Target, an M48 family peptidase from bacteria (possibly just one domain of it): MARRKRQRRTVYIGEQRWKITRARLRGIYGDCNYATRTIRLHGGLRGVDLLDTLIHELIHARWPDLSEDAVVEFSETLSAVLDAEGFRHAEDQEE

Starting binder, a 113-residue nanobody (VHH): QVQLQESGGGLVQAGGSLRLSCAASGNTSGLYMMGWYRQAPGKEREFVAAILYSGLTDYADSVKGRFTISRDNAKNTVYLQMNSLKPEDTAVYYCASTRLRYWGQGTQVTVSS

Structure prediction before any mutation:
Amino acid sequence: MARRKRQRRTVYIGEQRWKITRARLRGIYGDCNYATRTIRLHGGLRGVDLLDTLIHELIHARWPDLSEDAVVEFSETLSAVLDAEGFRHAEDQEE
Amino acid sequence: QVQLQESGGGLVQAGGSLRLSCAASGNTSGLYMMGWYRQAPGKEREFVAAILYSGLTDYADSVKGRFTISRDNAKNTVYLQMNSLKPEDTAVYYCASTRLRYWGQGTQVTVSS
């Protein structure tokens, strides 16, 4: 049985190991730190806001040279399609 | 393409209230983050408030407690209720969306002493 909301997850992006964590962020909802290979997501994100932000940062982590326009367009498309198909974060489904 | 249209600006006395609206039209399927920014003459555009699709809100310190951002996802409309207005709040207020890719034309808010 899961205890509390997960604070950290390790994943591979390309051939590099990255950390994804929920954090208290000020003024931003997500960031991507290439020096530490860490993606931080605002702890209050839920639903499609979380999905969009996570996808946005994953694209930045994999292809840092993509333009912001391309990243935003693709992340919005993916999040909208996945949400429409019923994909939900496990924490959202506990409610 | 997305169009944002602000309304509700005007002239008001200090201590008064205004309610701004921002109606979105076009391809609105990806409009998750919406917000308000403002720009006073001779100053840089500054953040005022933001609201996410889920209803999570954030405010600039200078407006916290006086301004309330809200949204109606069914109408693709975002609102800014501005109470206890001060002359320092005088600015053009802009609606923005989708990580600041889309901006409205702005609506003037003038707060007189």

The site combined a helical surface with neighbouring loops. On the target's helices, acidic D49, D52 and E76 lay among V48, H56, V72, S79 and A80, while the loops supplied Y29 and G44. The nanobody met this surface with Y32 and M33 from CDR1, L52, Y53, S54 and L56 from CDR2, and T98, R99 and R101 from CDR3. Numbering runs sequentially along each chain, with no antibody scheme.

All structures and binding outcomes here were predicted by a model, not measured. Replacements always refer to the binder, and each trial was compared with the baseline, the best design up to that point.

Trial 1 was Y53R/R99N/R101P. Binder Y53 had rested on target V48 and hydrogen-bonded through its backbone to target D49. R99 had formed a salt bridge with target D52, hydrogen-bonded to target H56 and lain against that histidine and V72, which binder R101 also touched. The variant ranked far worse, and the model could not place it reliably. Removing both CDR3 arginines beside an acidic surface may have been costly, and proline restricts the backbone, but the three effects could not be separated.

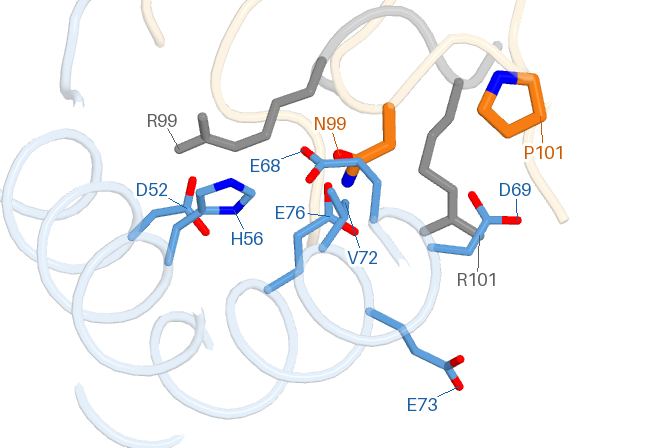
R99N and R101P overlaid on the baseline pose near target D52, H56 and V72, with old side chains gray, new ones orange and target residues blue. Throughout, dashed lines are the polar contacts of just the one model drawn; the discussion ignores those that don't recur across predictions.

Trial 2 tested Y53R alone, exchanging the CDR2 ring that covered target V48 for a long, charged side chain. Predicted affinity was lower, and no dependable pose emerged. Arginine might seem a natural partner for nearby target D49, but that hydrogen bond came from the binder's backbone. The side chain faced a nonpolar valine, which a flat ring probably covered better.

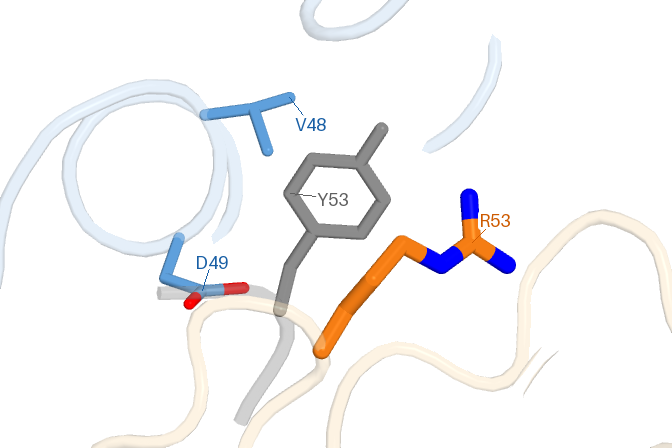
Y53R beside target V48 and D49.

In trial 3, R101Y put an aromatic ring in place of the CDR3 arginine that leaned on target V72. This was predicted to be very harmful, and the binding geometry was left uncertain. Target D69, E73 and E76 surround that valine, so a flexible, positive side chain plausibly suited the area better than a rigid, neutral one.

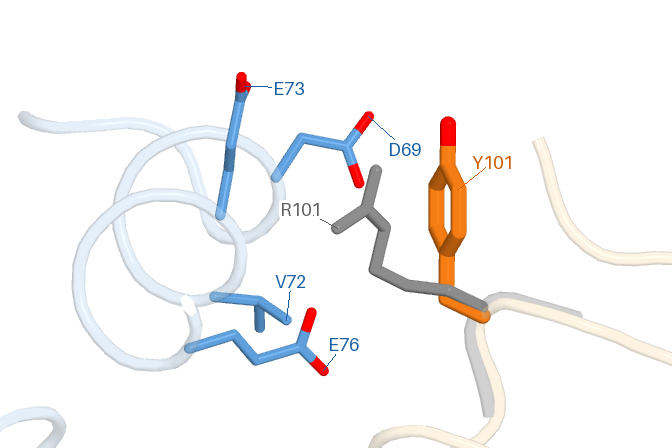
R101Y overlaid on the baseline pose near target D69, V72, E73 and E76.

Trial 4 combined Y53L/T98F/R99Y. Besides the ring on target V48, it changed binder T98, which touched and hydrogen-bonded to target E76, and R99, the partner of target D52 and H56. It ranked far below the baseline, with no trustworthy placement. Phenylalanine cannot donate the threonine's hydrogen bond and tyrosine cannot form a salt bridge, although either loss was only a candidate explanation.

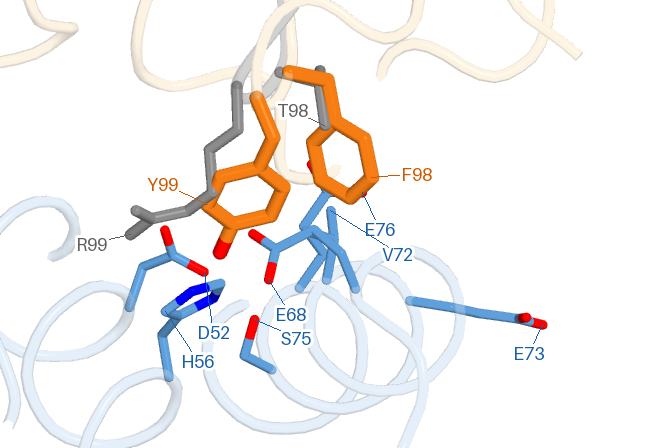
T98F and R99Y overlaid on the baseline pose near target D52, H56, V72 and E76.

Trial 5, L52Y, enlarged the CDR2 leucine that sat against target Y29 and D49. Predicted affinity was much lower, and the model did not settle on a pose. The leucine may already have filled the space between the target's loop and helix, leaving too little room for tyrosine.

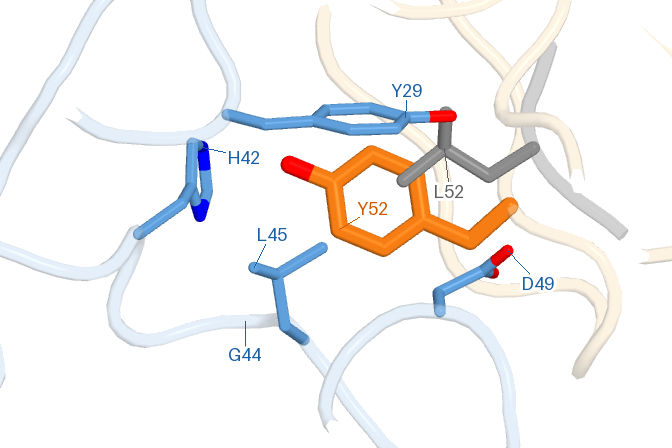
L52Y among target Y29, H42, G44, L45 and D49.

Trial 6 was R99K, which kept the positive charge at the position contacting target D52, H56 and V72. The variant ranked worse and could not be positioned with confidence. Charge alone was apparently insufficient. Arginine's flat guanidinium group can donate hydrogen bonds in several directions while lying against a ring, which lysine's small amino group reproduces poorly.

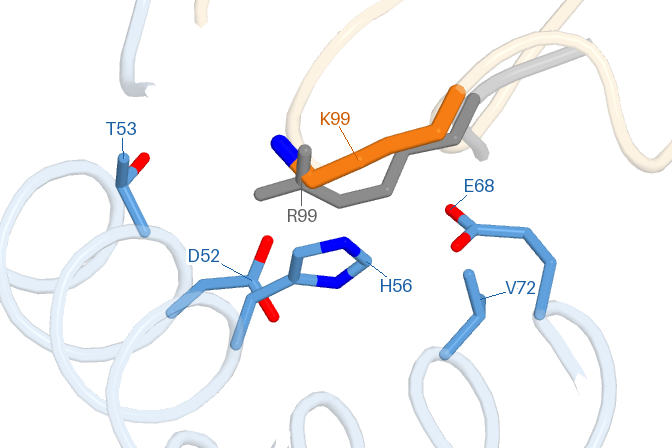
R99K near target D52, T53, H56 and V72.

Trial 7 brought those replacements together with Y53R, as L52Y/Y53R/R99K. The original residues had contacted target Y29 and D49, V48, and the D52/H56 patch, respectively. The combination was predicted to be very harmful, and its pose was unreliable. Each replacement had ranked worse alone, and nothing suggested that they compensated for one another.

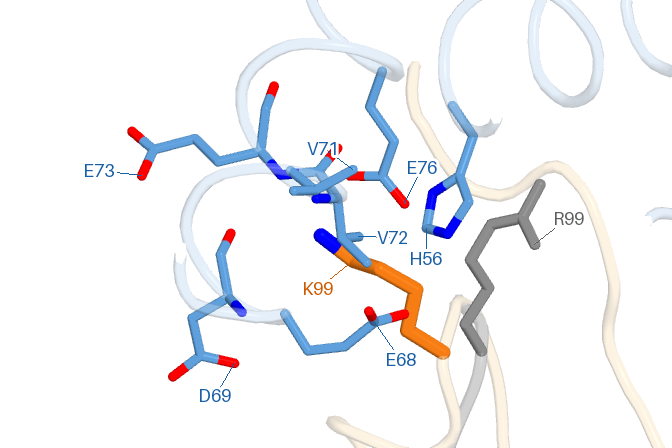
R99K overlaid on the baseline pose near target H56, E68, V72 and E76.

In trial 8, G30R/L56P/R99S touched all three CDRs. Binder G30 had only grazed target E76, binder L56 had rested on target G44, and R99 had bridged to target D52. The design ranked far worse, without a credible docking arrangement. Serine is too short and lacks the charge to stand in for arginine, while losing a glycine or adding a proline could also have distorted the loops.

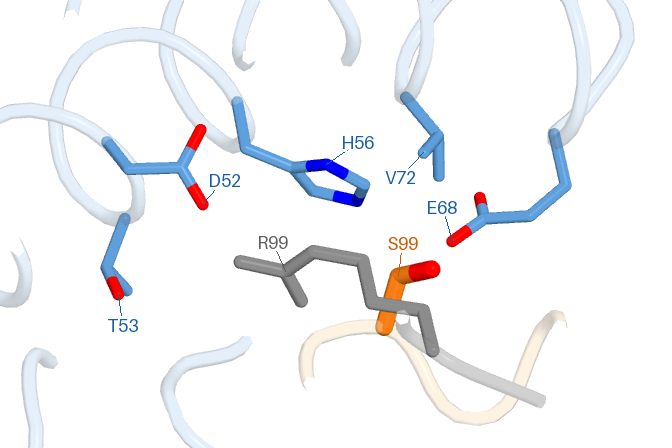
R99S near target D52, T53, H56 and V72.

Trial 9 was Y32F/Y53R/T98S. In CDR1, Y32 had lain against target V48 and D52 and hydrogen-bonded to target S79 and the backbone of A80. Binder Y53 had covered target V48, and T98 had engaged target E76. Predicted affinity was about unchanged, so the baseline stayed.

F32 gave up the hydrogen bonds but contacted target V48, D52, E76, S79 and A80. Binder R53 kept the contacts with target V48 and D49, and S98 kept the hydrogen bond to target E76. Since Y53R alone had ranked worse, one or both of its companions may have offset it.

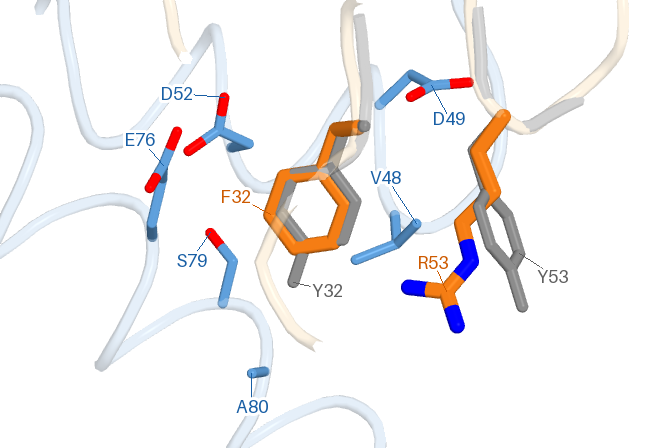
Y32F and Y53R with target V48, D49, D52, E76, S79 and A80.

Trial 10, L56Q, placed a polar side chain where the CDR2 leucine met target G44. It was predicted to be harmless but no improvement, and was not kept. Glutamine made only marginal contact with that glycine, suggesting that this contact contributed little in that pose.

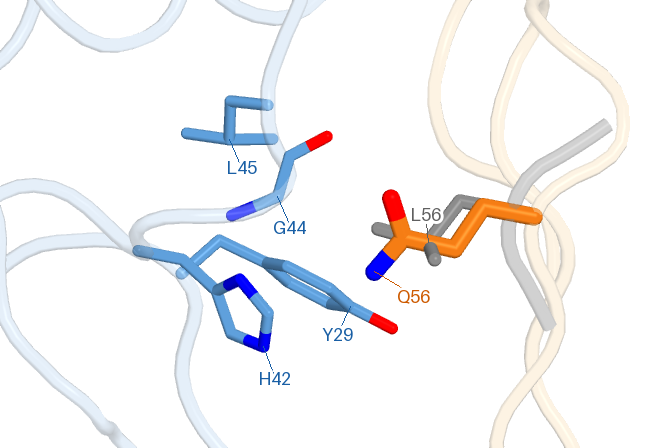
L56Q near target Y29, H42, G44 and L45.

Trial 11 used Y53H, a smaller, more polar ring at the position over target V48. It ranked about level with the baseline, which remained in place. Histidine preserved the valine contact and the backbone hydrogen bond to target D49, and binder Y32 gained packing against target S79. The tyrosine hydroxyl at position 53 therefore appeared dispensable.

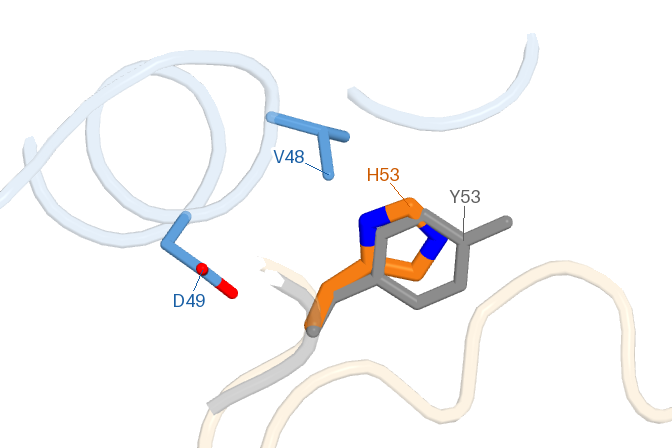
Y53H beside target V48 and D49.

Trial 12 isolated Y53L, offering target V48 a branched aliphatic partner instead of the tyrosine ring. Predicted affinity fell sharply, and no reliable pose was found. Hydrophobicity was evidently not enough. With histidine tolerated and both leucine and arginine ranking worse alone, a flat aromatic shape was the likeliest preference.

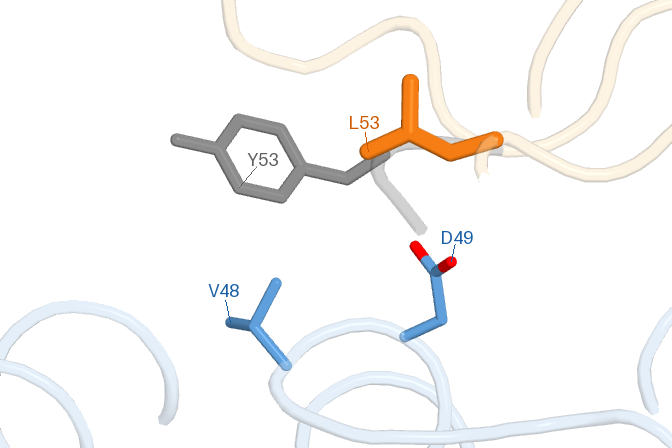
Y53L beside target V48 and D49.

Trial 13 was Y32L/T98V/R99N. The old residues had supplied the ring against target V48 and D52, the hydroxyl bonded to target E76, and the salt bridge to target D52. This set ranked far worse and left the pose unresolved. All three features disappeared together, so none could be singled out. Valine, for instance, resembles threonine in shape but cannot hydrogen-bond through its side chain.

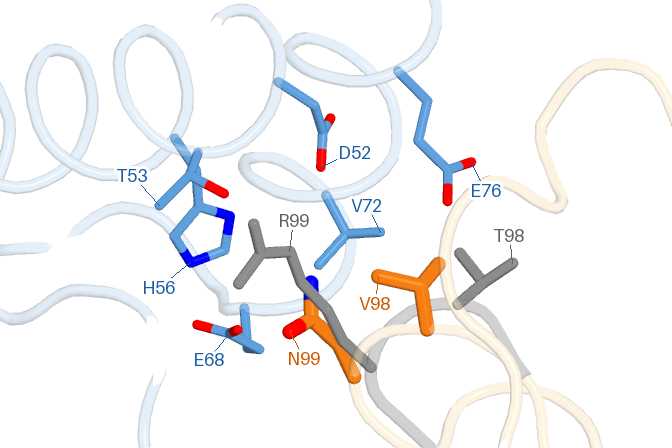
T98V and R99N overlaid on the baseline pose near target D52, H56, V72 and E76.

In trial 14, T98S removed a methyl group from the CDR3 residue that pressed against and hydrogen-bonded to target E76. It was predicted to be helpful and became the baseline. Serine kept the hydrogen bond without the packing contact. Elsewhere, binder L56 gained contact with target Y29, while R99 lost its hydrogen bond to target H56. The smaller residue may have let the nanobody settle more comfortably, though the contacts did not clearly explain the gain.

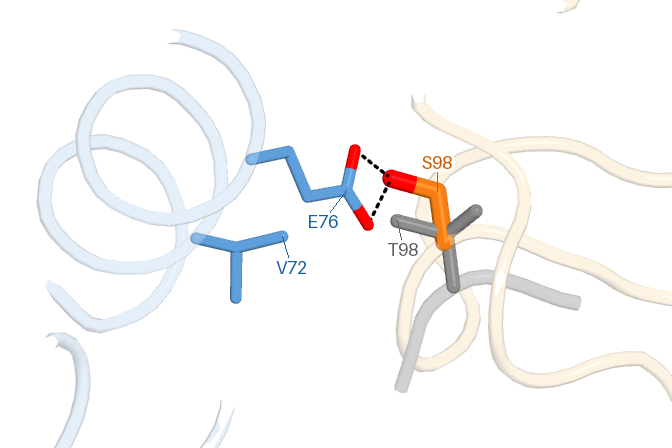
T98S near target V72 and E76.

Trial 15 added Y32F to the T98S design. In that baseline, the tyrosine touched target V48, D52, E76 and S79 and hydrogen-bonded to the backbone of A80. The variant ranked better and was carried forward. Phenylalanine kept the ring contacts and lay against target A80 instead of bonding to it, while binder R101 gained a salt bridge with target E76. The ring seemed to be what mattered, and a hydroxyl in a snug space may not have repaid the cost of shedding water.

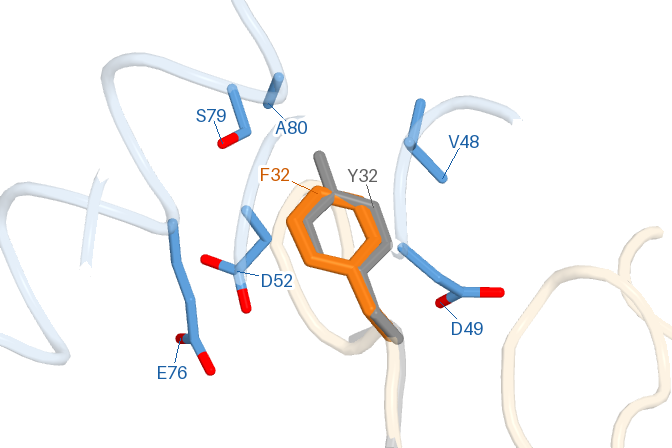
Y32F among target V48, D52, E76, S79 and A80.

Trial 16, S98N, put a larger amide in place of the serine hydrogen-bonded to target E76. Predicted affinity was lower, so serine stayed. Asparagine kept the bond and added packing against the glutamate, and binder R99 regained its hydrogen bond to target H56, but F32 lost contact with target E76. Like threonine, asparagine may have been too bulky here. Additional contacts did not guarantee a better rank.

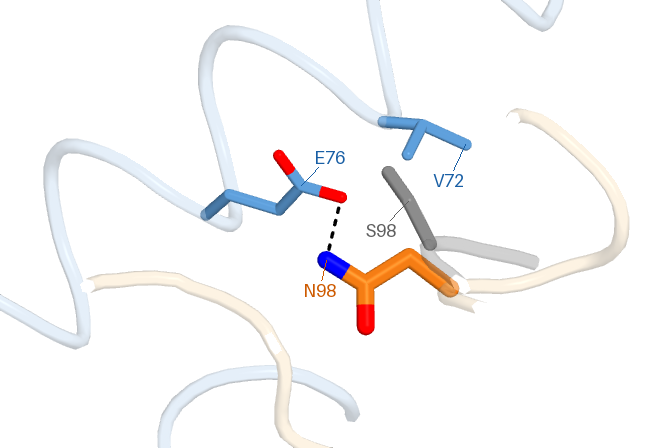
S98N near target V72 and E76.

Trial 17 was L31V/S54G/D58L. Binder L31 in CDR1 had no consistent target contact. In CDR2, S54 touched target R46 and hydrogen-bonded to D49 through both side chain and backbone, while D58 only brushed target Y29. The combination ranked better and became the baseline.

V31 still made no stable contact, and G54 kept only the backbone bond to target D49. L58 now lay against target G27, I28 and Y29. Binder A50 and L56 gained backbone hydrogen bonds with target Y29, and L56 also reached target H42, while R101 lost its salt bridge to target E76. Exchanging a carboxylate for leucine plausibly let CDR2 close onto this largely nonpolar loop, but glycine's flexibility could also have helped, and none of the three was tested alone.

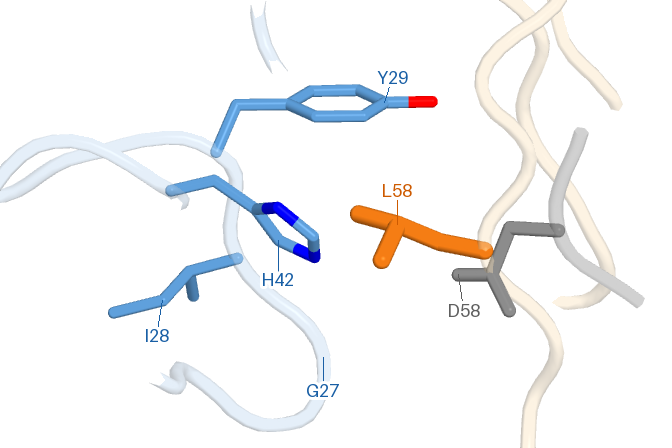
D58L with target G27, I28, Y29 and H42.

Trial 18, S29F, enlarged a CDR1 serine that had only skimmed target A80. The replacement was predicted to be harmless, with essentially the same rank, and was not adopted. The new ring contacted target A80 and V81, but this extra packing, probably at the rim of the interface, brought no evident benefit.

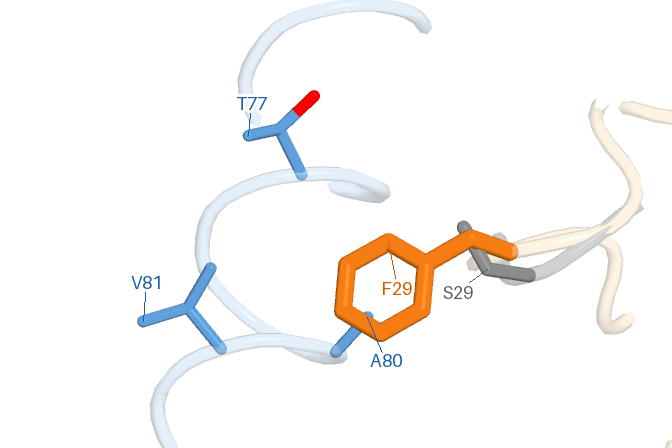
S29F near target T77, A80 and V81.

The best design overall was the one from trial 17, carrying L31V/Y32F/S54G/D58L/T98S: QVQLQESGGGLVQAGGSLRLSCAASGNTSGVFMMGWYRQAPGKEREFVAAILYGGLTLYADSVKGRFTISRDNAKNTVYLQMNSLKPEDTAVYYCASSRLRYWGQGTQVTVSS

It ranked far better than the start, although its predicted interface was only moderately confident. In that model, binder R99 bridged to target D52 and hydrogen-bonded to target T53, and R101 formed salt bridges with target D69 and E73. Framework D61 paired with target R26, though binder K64 brought a like charge close to the same arginine.

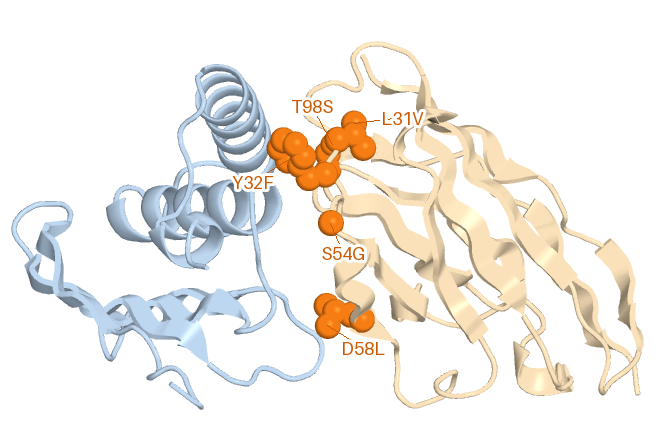
The whole final complex, with the target pale blue, the binder pale orange and side chains that differ from the start as orange spheres.

For this target, the predictions favored arginines at binder positions 99 and 101 facing the acidic helical surface, with a small hydroxyl-bearing residue at 98 for target E76. They favored phenylalanine at 32, between target V48 and A80, and an aromatic ring at 53 over target V48. In CDR2 they favored leucine at 52, backbone hydrogen bonds to target D49 and Y29, and, with the caveat that they arrived together with L31V, glycine at 54 and leucine at 58 beside the target's G27–Y29 loop. Binder positions 29 and 56 each tolerated the one replacement tested alone. The choices to avoid, on these predictions, were tyrosine at 52 or 101, leucine or arginine at 53, residues larger than serine at 98, and any of the tested substitutes for R99, even lysine.